# Fitting a helical minibinder to a YaeQ family protein

How can helices grip a surface built mostly from β-strands, where polar side chains lie among greasy ones? Covering a greasy group frees water, but covering a polar one costs energy unless it finds a new partner. That is the problem facing our 66-residue minibinder on its target, a YaeQ family protein. Every structure and outcome here comes from a prediction, and none from an experiment.

Target sequence: MAIKATIFKAELQVSDLDRNYFASHSLTIARHPSETDERMMVRLLAFALNADEFLAFGRGISTEDEADLAVTDLTGAIDAWIDVGLPDERRIRKASGRANRVIVYTYGGRSAEMWWNANGSALGRLDNLSVYDLAPEITRTLASRADRTMTVSCTVQDGHVYLEQDGETLEIAPHRVK

Starting binder: HLTPAQREAAIYERRLEQLKGILDLFDEQAKGMDPKERKKLRKVVAKQGEIARKVFERKIAELKAQ

Predicted structure:
Amino acid sequence: MAIKATIFKAELQVSDLDRNYFASHSLTIARHPSETDERMMVRLLAFALNADEFLAFGRGISTEDEADLAVTDLTGAIDAWIDVGLPDERRIRKASGRANRVIVYTYGGRSAEMWWNANGSALGRLDNLSVYDLAPEITRTLASRADRTMTVSCTVQDGHVYLEQDGETLEIAPHRVK
Amino acid sequence: HLTPAQREAAIYERRLEQLKGILDLFDEQAKGMDPKERKKLRKVVAKQGEIARKVFERKIAELKAQ
Repeated sequence: MAIKATIFKAELQVSDLDRNYFASHSLTIARHPSETDERMMVRLLAFALNADEFLAFGRGISTEDEADLAVTDLTGAIDAWIDVGLPDERRIRKASGRANRVIVYTYGGRSAEMWWNANGSALGRLDNLSVYDLAPEITRTLASRADRTMTVSCTVQDGHVYLEQDGETLEIAPHRVK
Repeated sequence: HLTPAQREAAIYERRLEQLKGILDLFDEQAKGMDPKERKKLRKVVAKQGEIARKVFERKIAELKAQ
């Protein structure tokens, strides 16, 4: 029997002044039973920050061969491999060899700090890797906003995100670690 | 010379100035878009700009009151 994901719907409007990118996205987000609302909402934030015509969520079944989000060109080459959470070094090294760019969004506070302390020396040598850390208060607030049907508006400027949902605006400043 | 709060306020003032052009940036990027879709999205972009403007203005006022 296949384990069924819970399906979330998001209407996402992006106004990204850093990339001059403006689009509306109608998203279907599968949350696997083992995935938290926090992780799912970080995936949504990662989508907003990297929005692209060819950006897609992974299939919802975690494997070493599949990114959490990816930009794949028409030839099947991976332009961007995007992971959220605390992926191990081996996964990141594999992604770095397979994709033009690798982007990791960490969260969890002390856990993310320990992760970087343990892996930062080795990962720091990967020229196509970018790592951003999200503050625990931010990801906790994102988790609290998870809903089966969401309407989200996102303005990006100078790497800061102004995320509006249900009349409430959250300012998110991802911290560049790498 | 500048305090940390004054330096931060200047960053938000620059962001506020850049934000004034949000619809011009949208109009340039939306060339070739279906007219109905463009009109709808333009309203969303304008609303997003106003939301961000209010956040920046509040932040600037708070920083200058320190």

Each candidate carries substitutions in the binder and is compared with the reference, the best design so far. We begin with the starting binder, which the model cannot place reliably on the target.

## R15E and F26A

What happens if helix 1 reverses a charge and gives up an aromatic ring?

Result: Computed binding goes down. Neither design has a dependable position, so contacts cannot tell us why. The reference stays.

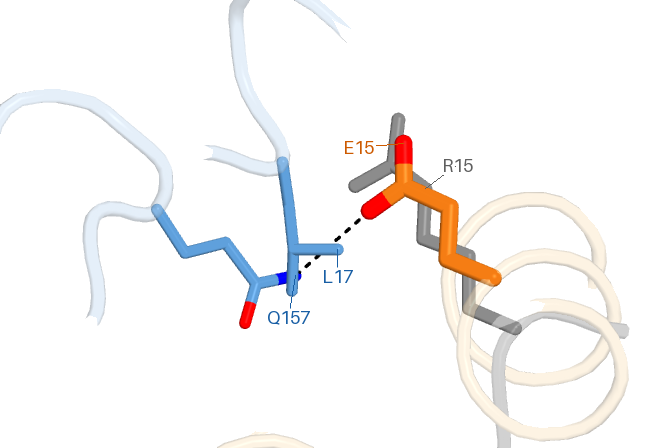
R15E near target L17 and Q157, old binder laid onto the new pose, with the old side chain gray, the new orange and target residues blue. The close-ups each come from a single predicted structure, whose polar contacts are dashed; the text follows the consensus of the predictions, so the two can differ.

## F26R

Suppose that ring alone changes, to a positively charged arginine?

Result: The substitution is computed to be unfavorable and is dropped. Placement remains uncertain, leaving no trustworthy contacts to interpret.

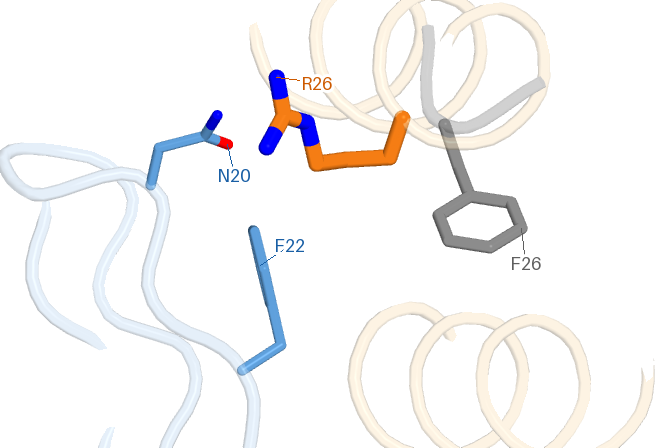
F26R near target N20 and F22, old binder laid onto the new pose.

## Q29T

What does a shorter, branched side chain do further along helix 1?

Result: The modelled interface improves. The binder now takes a definite position, with T29 against target F22. Threonine's methyl group plausibly suits that ring, although one small contact may not explain the whole change. This becomes the reference.

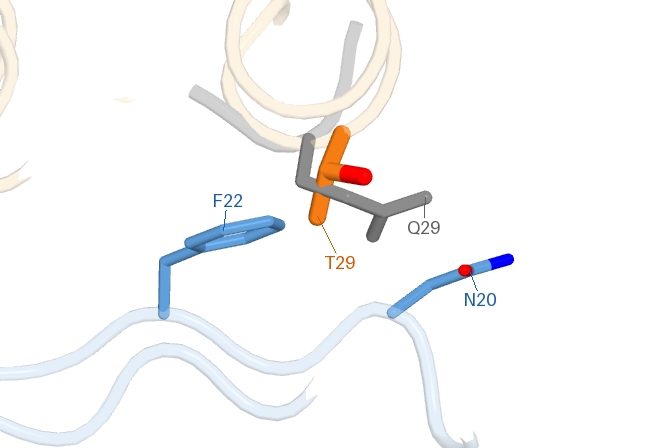
Q29T with target N20 and F22.

## Q48E

On helix 2, how does an acid compare with an amide of the same shape?

Result: Computed binding falls. Binder Q48 hydrogen-bonds to target S15 and S153 and to the backbone of Q13 and C154. E48 still touches S153 but keeps only the bond to S15. Glutamate accepts hydrogen bonds without donating them, which may explain the loss. Q48 stays.

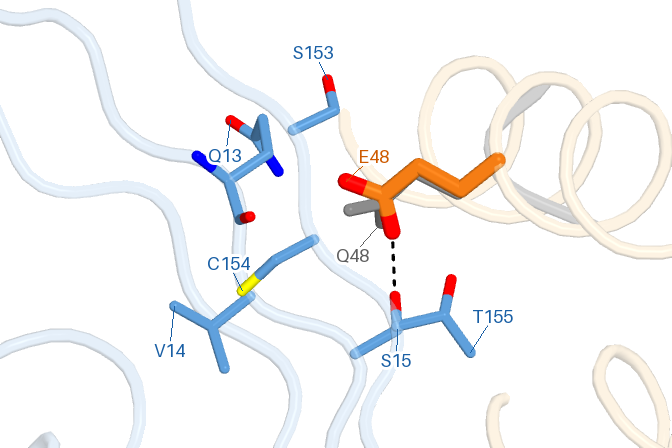
Q48E with target Q13, S15, S153 and C154.

## R15H and F26I

What if helix 1 takes a histidine and an isoleucine at these positions?

Result: The modelled interface deteriorates sharply, and the binder loses its defined position. In the reference, binder R15 forms a salt bridge with target D158, hydrogen-bonds to Q157 and Y162, and touches H160. Binder F26 rests against target F22. Either replacement could be responsible, and neither is kept.

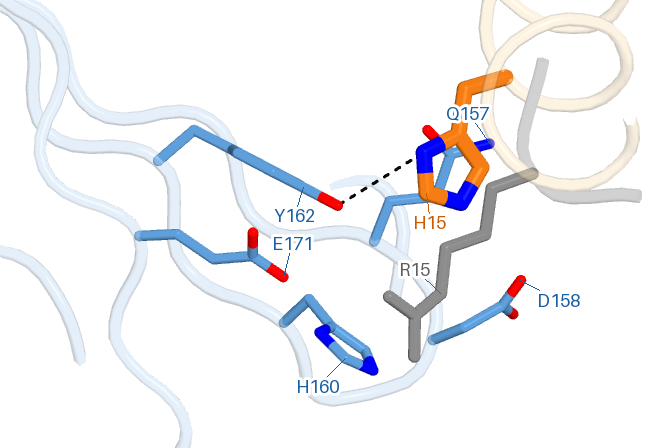
R15H with target Q157, D158, H160, Y162 and E171.

## Q18R

What comes of adding a positive charge one turn beyond binder R15?

Result: Computed binding goes up. Binder Q18 makes a hydrogen bond to target Q157. The arginine instead lies along Q157 and forms salt bridges with target D18 and D158. Matching these acids with a long, basic side chain is the likely benefit. R18 joins the reference.

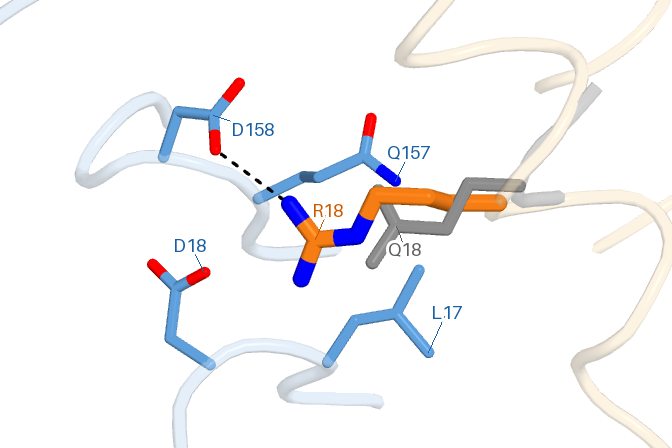
Q18R with target D18, Q157 and D158.

## I22Y and F56S

How does the binder fare with a ring added to helix 1 and one removed from helix 2?

Result: The pair is computed to be strongly unfavorable. Binder I22 touches target L17 and F22, whereas tyrosine touches only L17. Binder F56 leans on target Y162, which serine merely grazes. Binder A52 and V55 gain contact with Y162, but apparently cannot compensate. We cannot divide the blame, and the reference stands.

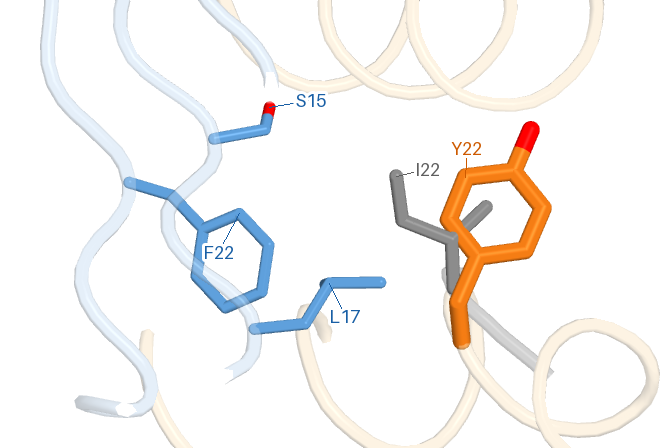
I22Y with target L17 and F22.

## T29S

Does the methyl group of binder T29 matter?

Result: Computed binding is essentially unchanged. Serine only brushes target N20 and F22, so threonine's closer contact with F22 seems to contribute little. Perhaps the earlier gain came more from removing the long glutamine. T29 is retained.

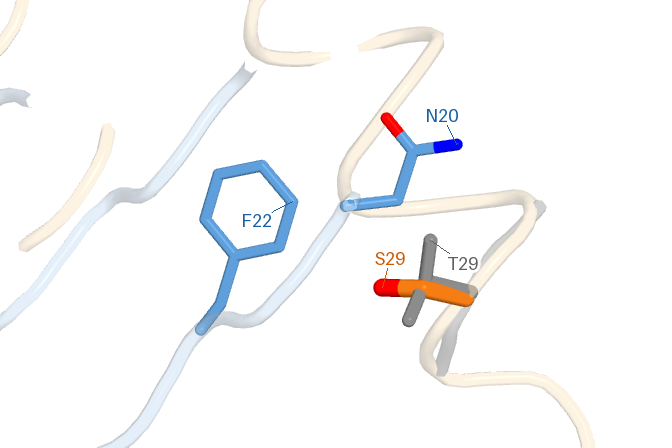
T29S with target N20 and F22.

## Q48E, with R18 present

How does this acid behave in the current reference?

Result: The modelled interface holds about level. E48 gives up hydrogen bonds to target S153 and T155, but keeps those to S15 and, this time, the C154 backbone. Binder R18 also gains contact with target L17. These differences may offset the cost seen earlier. With no gain, Q48 remains.

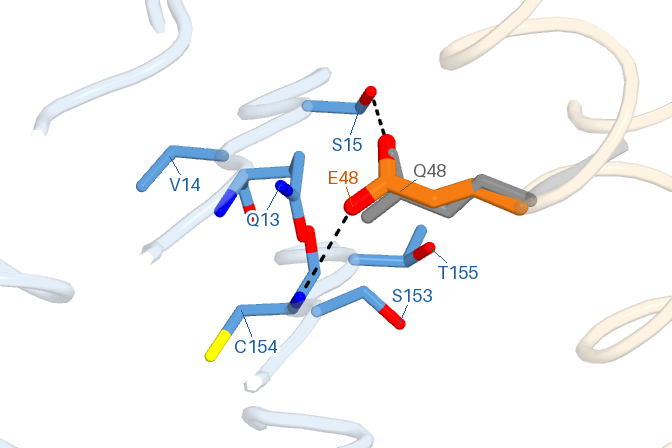
Q48E with target S15, S153, C154 and T155.

## R15Y and L19R

What if the arginine effectively moves one turn along helix 1, leaving a tyrosine behind?

Result: Computed binding drops steeply, and no reliable placement survives. Binder R15 bridges to target D158 and E171 in the reference, which neutral tyrosine cannot do. Binder L19 only skims target L17, T155 and Q157. Lost charge pairing is a plausible cause, though the new arginine could also interfere. Both are discarded.

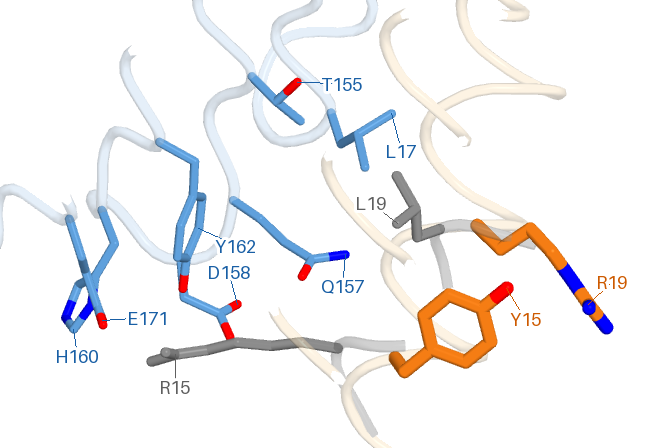
R15Y and L19R near target L17, Q157, D158 and E171, with the variant laid onto the earlier pose.

## Y12W and F26G

What follows from enlarging one ring on helix 1 and deleting another?

Result: The modelled interface deteriorates badly, leaving the binder's position unresolved. Tryptophan lacks the hydroxyl of binder Y12, a residue that hydrogen-bonds to target E171. Glycine offers no side chain to target F22 and tends to destabilize helices. Either could matter, and the reference is unchanged.

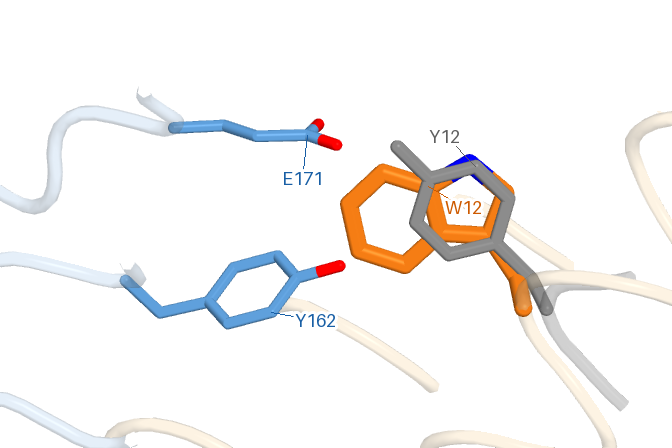
Y12W near target Y162 and E171, with the variant laid onto the earlier pose.

## A52L and F56H

On helix 2, what about a larger aliphatic side chain beside a more polar ring?

Result: Together they are computed to be favorable. Binder A52 hardly reaches target T155, while leucine extends to target Y162. H56 keeps phenylalanine's contact with Y162 and adds a hydrogen bond to target Q157. Binder V55 also meets Y162.

Binder R15 loses its bonds to target Y162 and E171, and R18 leaves Q157, so those contacts appear dispensable here. Both substitutions enter the reference, with the credit shared.

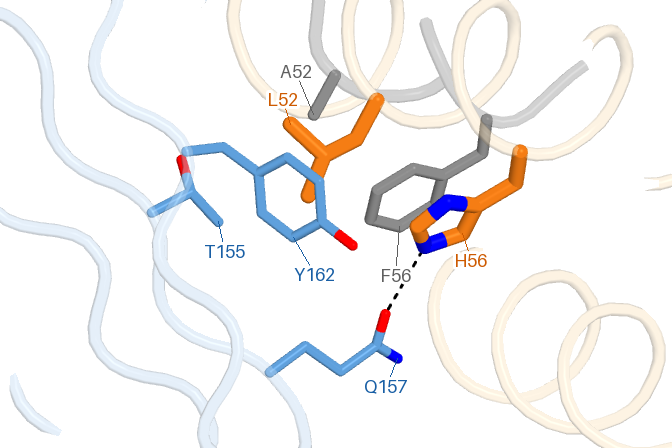
A52L and F56H with target T155, Q157 and Y162.

## L41F and V44I

What does extra hydrophobic bulk do earlier in helix 2?

Result: Computed binding rises. Binder L41 touches target Q13, F22 and A23, and phenylalanine extends that footprint to S24. I44 sits against Q13, as valine does. Broader coverage of these strands may outweigh the contacts lost between binder I22 and target F22, and between binder V55 and H56 and target Y162. The pair is carried forward.

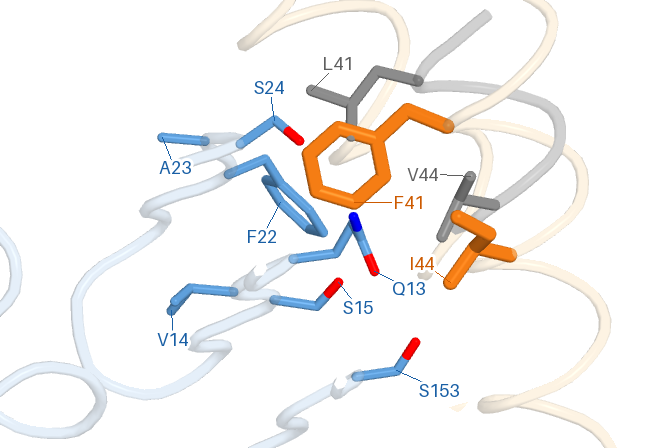
L41F and V44I with target Q13, F22, A23 and S24.

## R18E and L25Q

Suppose helix 1 takes an acid at 18 and an amide at 25?

Result: The modelled interface deteriorates markedly, and the binder shifts. The salt bridge from binder R18 to target D158 gives way to neighboring negative charges. Binder L25 contacts target N20 and F22, but glutamine instead touches L17 and hydrogen-bonds to Q157. Repulsion and lost packing may both contribute. Neither substitution is adopted.

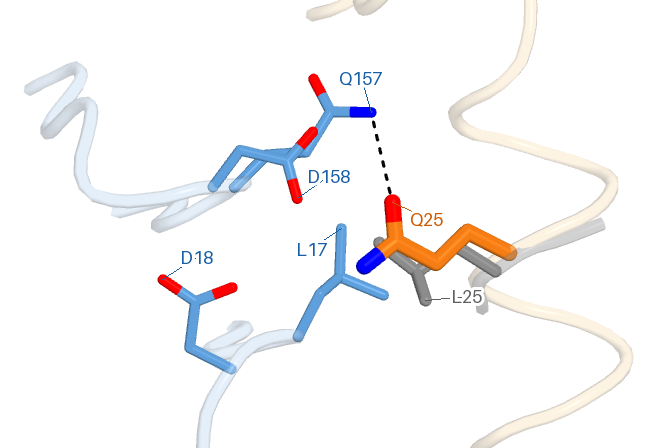
L25Q near target L17, Q157 and D158, old binder laid onto the new pose.

## L25Q and Q48E

What if the same amide is paired with the acid on helix 2?

Result: Computed binding goes far down, with no settled position. The reference has binder L25 against target N20 and F22, and binder Q48 touching target S153 and bonding to T155. Since Q48E alone is milder in earlier designs, suspicion falls on L25Q, though it is not isolated. We keep the reference.

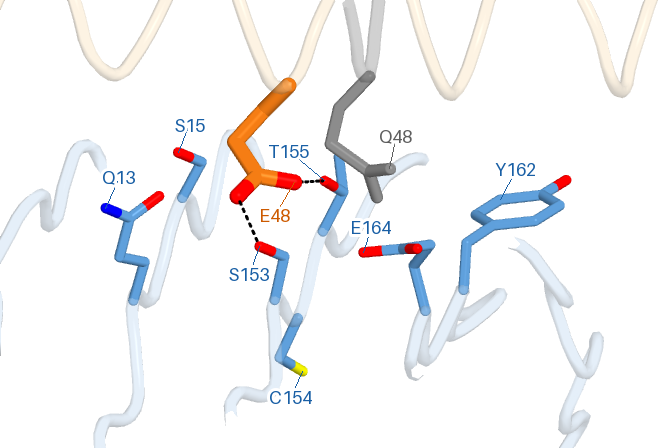
Q48E with target S15, S153 and T155.

## R18E

What does the charge reversal do by itself?

Result: It is computed to be highly unfavorable. Binder E18 brings negative charge close to target D158, where arginine forms a salt bridge. The binder shifts, R15 loses its packing against target Q157 and D158, and L25 leaves target N20. Attraction turned into repulsion is the natural reading, and R18 stays.

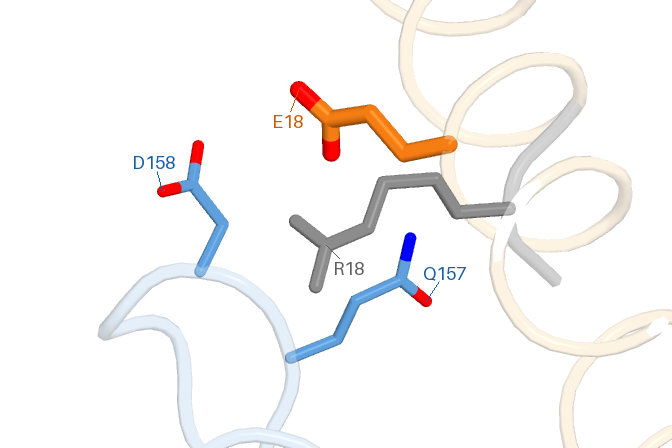
R18E with target Q157 and D158.

## R18E and F41L

And if that reversal comes with a return to leucine at 41?

Result: The modelled interface deteriorates severely. Binder E18 hydrogen-bonds to target Q157 but again crowds D158. L41 keeps target F22 while losing Q13, A23 and S24, and in the shifted pose binder L25 and F26 leave F22. R18E alone causes a large drop, so the part played by F41L is unclear. The candidate is set aside.

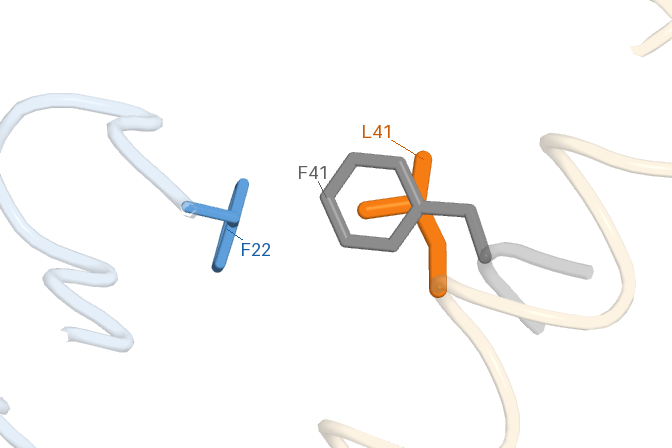
F41L near target F22, old binder laid onto the new pose.

## The resulting design

The best design combines Q18R, Q29T, L41F, V44I, A52L and F56H. Its computed binding is far above that of the start, and its interface is confidently predicted.

Final binder: HLTPAQREAAIYERRLERLKGILDLFDETAKGMDPKERKKFRKIVAKQGEILRKVHERKIAELKAQ

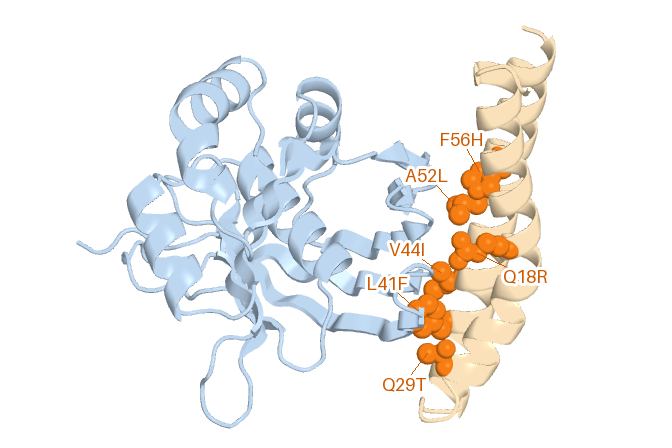
The final complex, with the target pale blue, the binder pale orange and side chains that differ from the start as orange spheres.

## What does this target want?

The predictions favor positive charge beside target D158, supplied by binder R15 and R18. The evidence is clearest at 18, where arginine beats glutamine and every candidate with glutamate fares much worse.

They also favor hydrophobic cover around target F22, from binder L25, F26, F41 and V45, with I22 against target L17 and I44 against Q13. At 29, a short threonine or serine serves. Along the neighboring strands, the model prefers binder L52 over target T155 and Y162 together with H56 bonding to Q157, while binder I51 meets target T169. At 48, glutamine suits the target's polar S153 and T155, and glutamate is neutral at best.

Above all, avoid an acid facing target D158. Be wary, too, of replacing binder R15 or F26, making L25 polar, or combining I22Y with F56S, though most of those warnings rest on paired substitutions.